# Side-chain requirements of a nanobody directed at a DUF305 protein

The target is a DUF305 domain-containing protein from Hyphomicrobiales: MMRLALTAGLAASMMTAAFAQPAPKPQMGDNMPMKMMMPEASDSASTKEYKASMMRMMQAIPSKFTGDADVDFMMQMKAHHQGAINMAKVALANGKDPAVKKLANEIVSAQEKEIETIDQWLKTKGK

The starting binder is a 119-residue nanobody: QLQLVESGGGLVQPGGSLRLSCEASGFISSIIAFYWYRQAPGKQRELVAFILTNGNNQYADSVKGRFTISRDNAKNTVYLQMNSLRPEDTAIYYCVTLVDGGDSLEEYWGKGTPVTVSS

The site is largely helical, with a methionine-rich surface (target Met34, Met38, Met55 and Met58) accompanied by polar residues such as target Arg56 and Gln59. The binder's CDR2 loop meets the target around Met58 to Ser63, while CDR3 reaches target Pro39, Ala52 and Arg56. Numbering is sequential along each chain and follows no antibody scheme.

No experiment stands behind these structures or binding outcomes; both are predictions. Each step is compared with the parent, the best design up to that point.

## 1. Leu52Phe + Ser104Ile

The predicted consequence of Leu52Phe + Ser104Ile is strengthened binding. In CDR2, Leu52 touches target Met34 and Met58, and the larger phenylalanine extends this to Met55 and Gln59. In CDR3, Ser104 only grazes the target, whereas isoleucine rests against its Lys48 and Glu49. Both substitutions plausibly bury more nonpolar surface, although their shares cannot be separated. Both are carried forward.

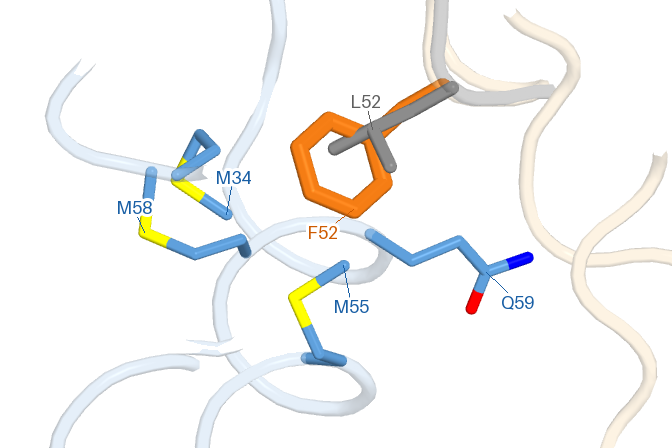
Leu52Phe, with the old side chain in gray, the new one in orange, and target Met34, Met55, Met58 and Gln59 in blue. The close-ups each come from a single predicted structure, whose polar contacts are dashed; the text goes by what most predictions agree on, which may be fewer bonds.

## 2. Ser30Asn

What Ser30Asn produces in the model is essentially unaltered binding. Neither side chain at this CDR1 position makes lasting contact with the target, which probably explains the indifference. The parent keeps serine.

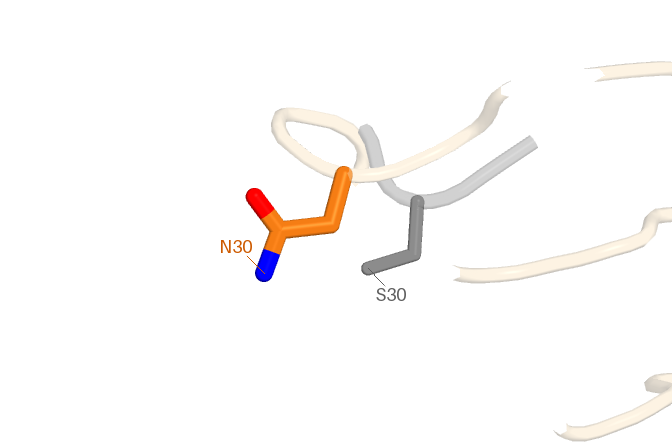
Ser30Asn, with no target residue near enough to be drawn.

## 3. Asp100Trp + Leu105Val

In this model, Asp100Trp + Leu105Val appears to leave the binder worse at binding the target. In CDR3, tryptophan lies against target Ala52 and Arg56 but forfeits the aspartate's salt bridge to that arginine, and binder Gly102 loses its backbone hydrogen bond to it. The shorter Val105 retains target Ala52 and releases Met55. The new packing apparently fails to repay these losses, and the pair is discarded.

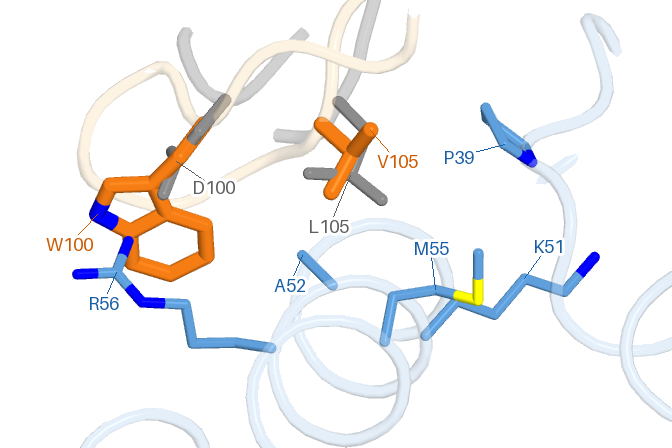
Asp100Trp + Leu105Val beside target Pro39, Lys51, Ala52, Met55 and Arg56.

## 4. Leu98Met + Asp103Arg

Leu98Met + Asp103Arg has strengthened binding as its computed consequence. At CDR3 position 98, methionine keeps the leucine's contacts with target Pro39 and Met55 and adds Met38, which binder Leu47 now also touches. Asp103 only brushes the like-charged target Glu49, whereas arginine forms a salt bridge with it. Together these gains seem to outweigh the hydrogen bonds lost by binder Asn56 and Asp61. Both substitutions enter the parent.

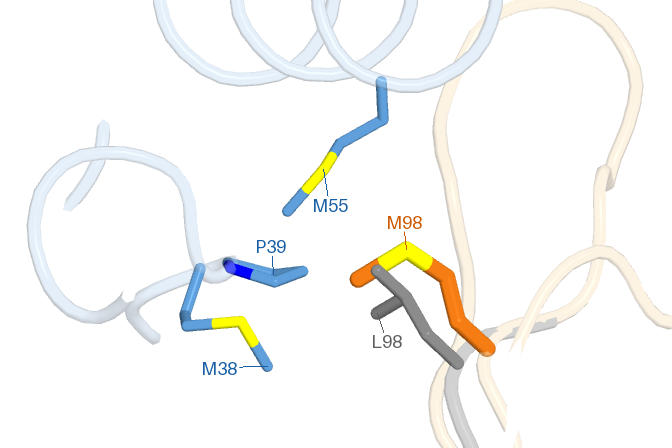
Leu98Met with target Met38, Pro39 and Met55.

## 5. Thr53His + Asn54Tyr

What Thr53His + Asn54Tyr produces is weaker predicted binding. In the parent's CDR2, Thr53 hydrogen-bonds to target Gln59, and Asn54 to the backbone of target Met58, Gln59 and Ile61. Histidine merely skims target Gln59, and tyrosine leans on it without those bonds. Bulky rings appear to be poor replacements for small, well-placed polar groups, and neither is kept.

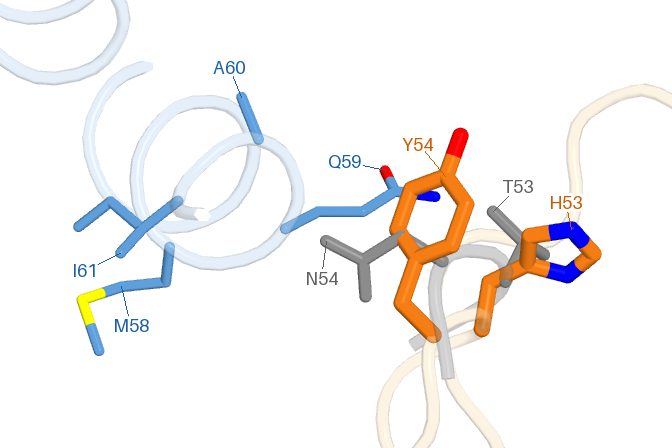
Thr53His + Asn54Tyr against target Met58, Gln59, Ala60 and Ile61.

## 6. Asp100Glu

As modelled, Asp100Glu leaves the binder no better or worse at binding the target. Either acid lies against target Arg56 and forms a salt bridge with it, suggesting that the flexible arginine accommodates an extra methylene. The parent is unchanged.

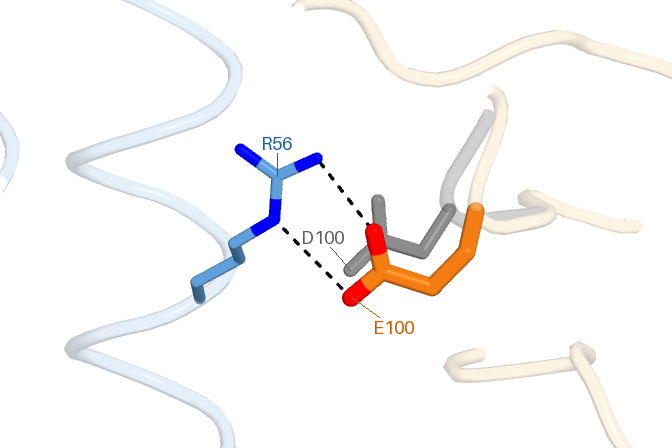
Asp100Glu next to target Arg56.

## 7. Met98Pro

The expected consequence of Met98Pro is weakened binding. Methionine spans target Met38, Pro39 and Met55, while proline reaches only Met55. Binder Asn56 gains a hydrogen bond to the backbone of target Met58, but this seemingly cannot offset the lost packing or any constraint that proline imposes on CDR3. Methionine stays.

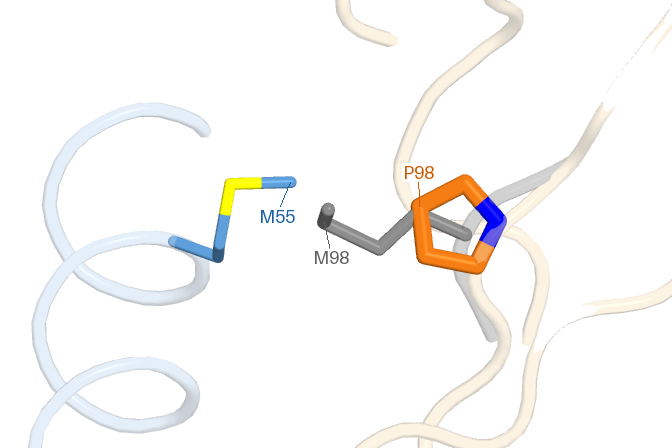
Met98Pro near target Met55, with the parent laid onto the variant's pose.

## 8. Asn54Asp + Leu105Phe

What Asn54Asp + Leu105Phe produces is far weaker predicted binding. The variant cannot be placed reliably on the target, so only the parent's contacts offer clues. Aspartate lacks the amide with which Asn54 can donate hydrogen bonds to the target backbone, and phenylalanine may crowd the space that Leu105 fills at target Ala52 and Met55. Either could be responsible, and both are dropped.

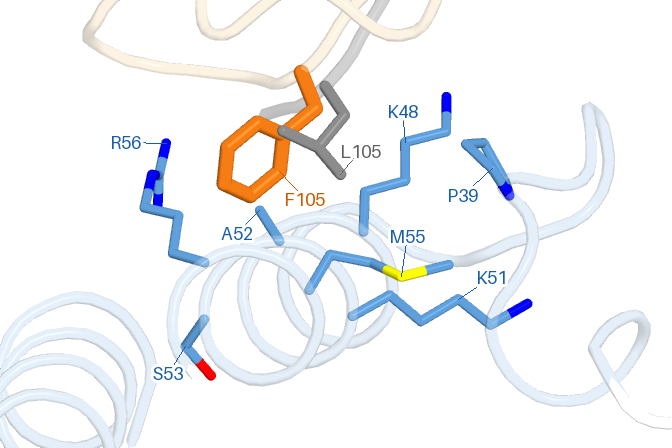
Leu105Phe, with the variant laid onto the parent's pose, among target residues including Pro39, Ala52 and Met55.

## 9. Asn54Met + Arg103Tyr

In this model, Asn54Met + Arg103Tyr appears to make the nanobody a poorer binder. Methionine still touches target Gln59 but cannot reproduce the asparagine's hydrogen bonds to the backbone. Tyrosine exchanges the salt bridge with target Glu49 for glancing contacts. Each substitution removes a specific polar interaction, so both may contribute. The parent stands.

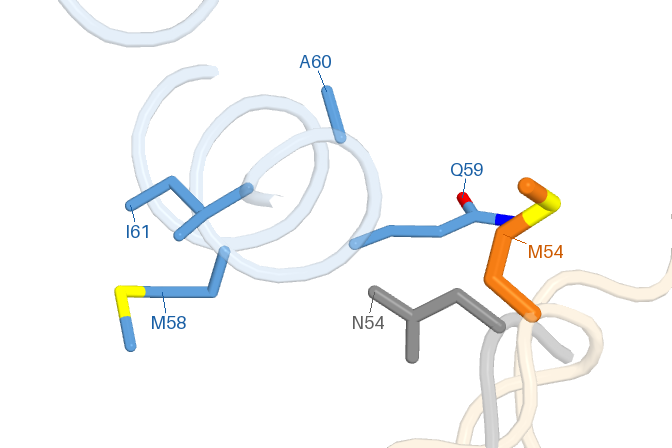
Asn54Met beside target Met58, Gln59, Ala60 and Ile61.

## 10. Asp100Tyr

The consequence of Asp100Tyr is predicted to be strengthened binding. The salt bridge to target Arg56 disappears, but the ring lies against target Ala52 and Arg56, and the tyrosine hydrogen-bonds to the arginine. Elsewhere, binder Ile32 gains target Met55, binder Met98 releases target Pro39, and binder Gly102 loses its bond to target Arg56. Combining packing with a polar contact apparently serves better here than charge pairing, and Tyr100 is adopted.

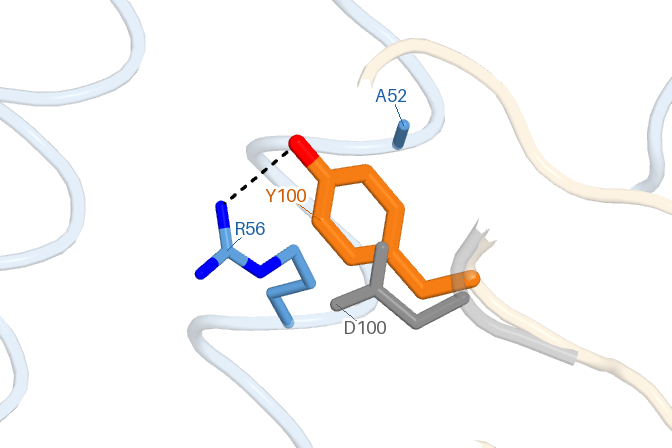
Asp100Tyr with target Ala52 and Arg56.

## 11. Phe52Leu + Tyr100Asp + Ile104Ser

What Phe52Leu + Tyr100Asp + Ile104Ser produces in the calculation is much weaker binding. All three restore starting residues. Leu52 holds target Met58 but loses Met34, Met55 and Gln59. Asp100 recovers its salt bridge at the expense of the ring's packing, and Ser104 still touches target Lys48. The result agrees with steps 1 and 10 and suggests that broad packing matters. None of the reversions is kept.

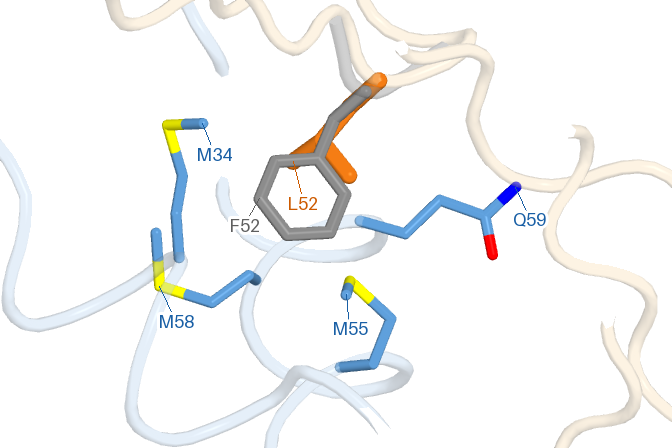
Phe52Leu among target Met34, Met55, Met58 and Gln59.

## 12. Tyr100Asp + Gly101Thr + Ile104Leu

In the model, Tyr100Asp + Gly101Thr + Ile104Leu leaves the binder less able to bind the target. Position 100 again trades packing and a hydrogen bond for the salt bridge with target Arg56. Position 101 makes no persistent contact before or after, and Leu104 touches target Glu49 as well as Lys48. Step 10 makes the lost tyrosine a likely cause, without clearing the other substitutions. The parent is retained.

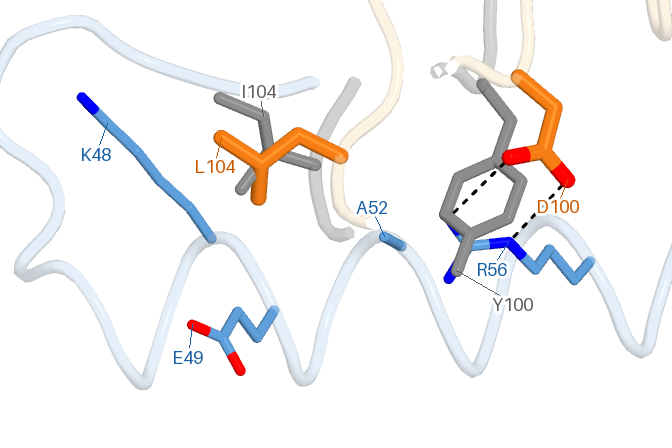
Tyr100Asp + Ile104Leu with target Lys48, Glu49, Ala52 and Arg56.

## 13. Gln58Gly + Met98Phe

The computed consequence of Gln58Gly + Met98Phe is weakened binding. In CDR2, glycine removes the glutamine's packing against target Pro33 and Met34 and its hydrogen bond to the Met34 backbone. Phe98 keeps target Met55 but exchanges Met38 for Pro39. Nearby contacts rearrange: binder Tyr35 and Tyr37 gain contact with target methionines, while binder Ile32 and Phe50 lose some. A rigid ring may fit this surface less well than methionine, although the step does not isolate it. The variant is set aside.

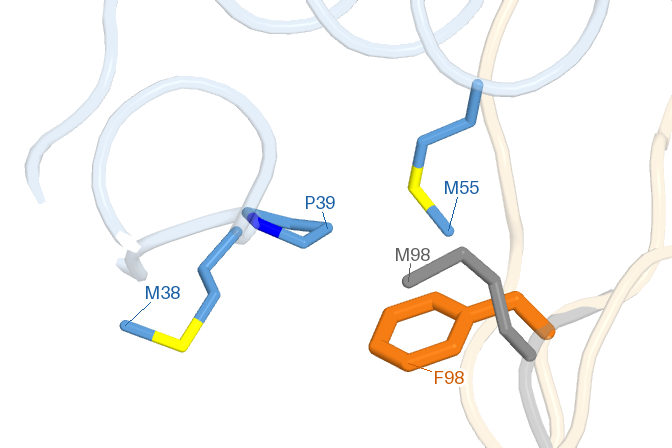
Met98Phe facing target Met38, Pro39 and Met55.

## 14. Leu105Val

What Leu105Val produces is practically unaltered predicted binding. Valine keeps target Pro39 and Ala52 but no longer reaches Met55. Binder Phe50 also loses that methionine, and Tyr100 its hydrogen bond to target Arg56. The contacts do not explain why these losses cost so little, but the result points toward tryptophan as the liability in step 3. The parent remains as it is.

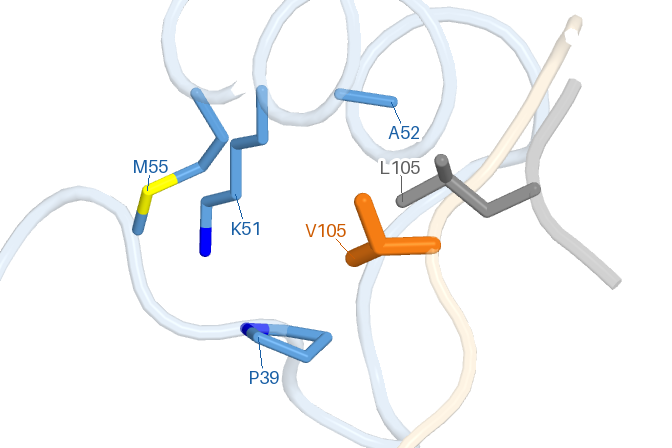
Leu105Val beside target Pro39, Lys51, Ala52 and Met55.

## 15. Tyr35Phe + Tyr100Gln

In this model, Tyr35Phe + Tyr100Gln appears to leave the binder worse at engaging the target. In CDR1, Phe35 adds target Met55 to the existing contact with Met38. Gln100 still touches target Arg56 but loses both the hydrogen bond and the contact with target Ala52. The binder also shifts position, changing the contacts of its Tyr37, Phe50, Asn56 and Gln58, so the missing ring at position 100 is only one possible cause. Neither substitution is kept.

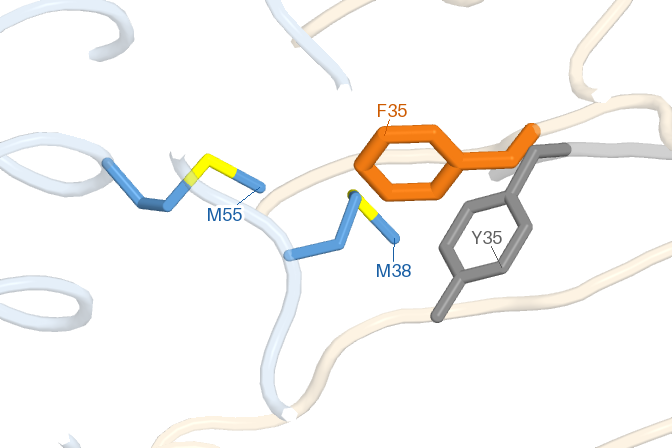
Tyr35Phe with target Met38 and Met55.

## 16. Asn54Tyr + Arg103Tyr

The predicted consequence of Asn54Tyr + Arg103Tyr is greatly weakened binding. No dependable structure of the complex emerges. By analogy with steps 5 and 9, the variant probably sacrifices both the CDR2 hydrogen bonds to the target backbone and the CDR3 salt bridge to target Glu49. It is discarded.

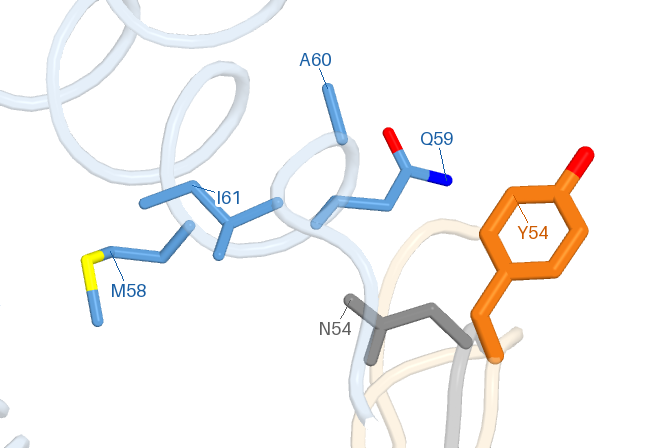
Asn54Tyr near target Met58, Gln59, Ala60 and Ile61, with the variant laid onto the parent's pose.

## 17. Asn56Asp + Leu105Thr

What Asn56Asp + Leu105Thr produces is far weaker modelled binding, again without a trustworthy placement. In the parent, Asn56 of CDR2 touches target Ser63, and Leu105 covers target Pro39, Ala52 and Met55. Aspartate may bring a charge too near backbone carbonyls, while threonine would put a hydroxyl on a nonpolar patch that tolerates the similarly sized valine. Both explanations are conjectural, and the parent stands.

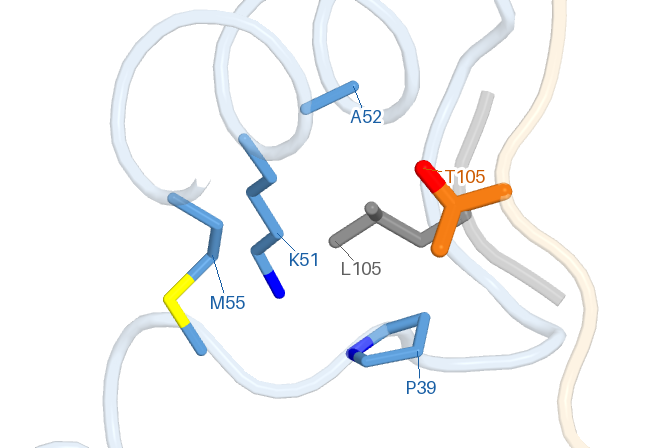
Leu105Thr near target Pro39, Lys51, Ala52 and Met55, with the variant laid onto the parent's pose.

## 18. Gln58Gly + Leu105Val + Glu107Pro

In this model, Gln58Gly + Leu105Val + Glu107Pro appears to leave the binder better at binding the target. Gly58 gives up target Pro33 and Met34, and Val105 keeps target Ala52 and Met55 but not Pro39. In CDR3, Pro107 adds target Met38 to the glutamate's contact with Pro39. Binder Tyr35, Tyr37 and Leu47 gain target Met55, Met38 and Met34 respectively, while binder Phe50 loses target Met38 and Met55. Proline may suit this nonpolar surface better than an acid, but it is not tested alone. All three substitutions are carried forward.

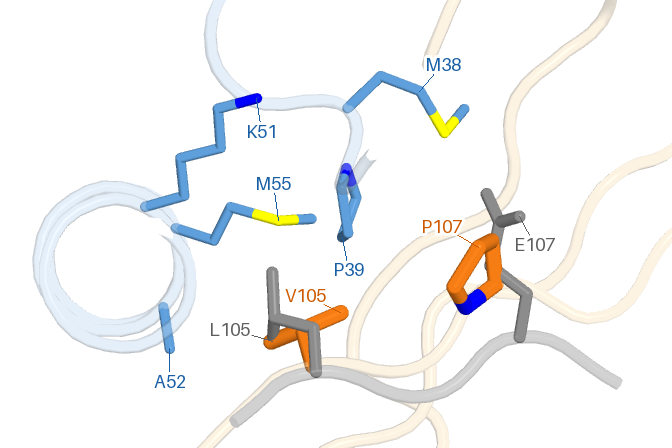
Leu105Val + Glu107Pro with target Met38, Pro39, Lys51, Ala52 and Met55.

## The resulting design

The best design overall has the sequence: QLQLVESGGGLVQPGGSLRLSCEASGFISSIIAFYWYRQAPGKQRELVAFIFTNGNNGYADSVKGRFTISRDNAKNTVYLQMNSLRPEDTAIYYCVTMVYGGRIVEPYWGKGTPVTVSS

It carries Leu52Phe + Gln58Gly + Leu98Met + Asp100Tyr + Asp103Arg + Ser104Ile + Leu105Val + Glu107Pro and is predicted to bind far better than the starting nanobody. Its interface is modelled with confidence, although binder Asp61 lies near the like-charged target Asp30.

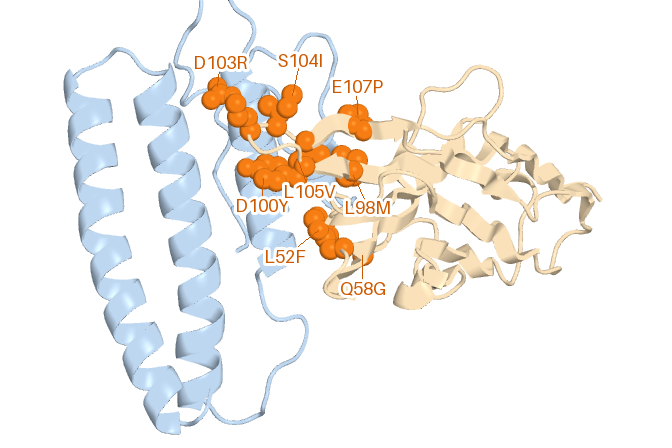
The whole final complex, with the target in pale blue, the binder in pale orange and the side chains that differ from the start as orange spheres.

The predictions favor broad nonpolar coverage of the target's methionines, supplied here by phenylalanine at binder position 52, flexible methionine at 98 and proline at 107. Alongside them, isoleucine at 104 rests on target Lys48 and Glu49, and either leucine or valine serves at 105. The favored polar contacts come from Thr53 at target Gln59, Asn54 at the adjoining target backbone, and Arg103 opposite target Glu49. Most of these preferences rest on combined substitutions, but tyrosine at 100 improves on aspartate by itself, apparently by laying a ring against target Ala52 and Arg56.

The predictions disfavor proline at binder position 98 and every tested variant that replaces Asn54. Tyrosine at 103, tryptophan at 100, aspartate at 56, and phenylalanine or threonine at 105 also merit caution, although each fares poorly only in company with another substitution.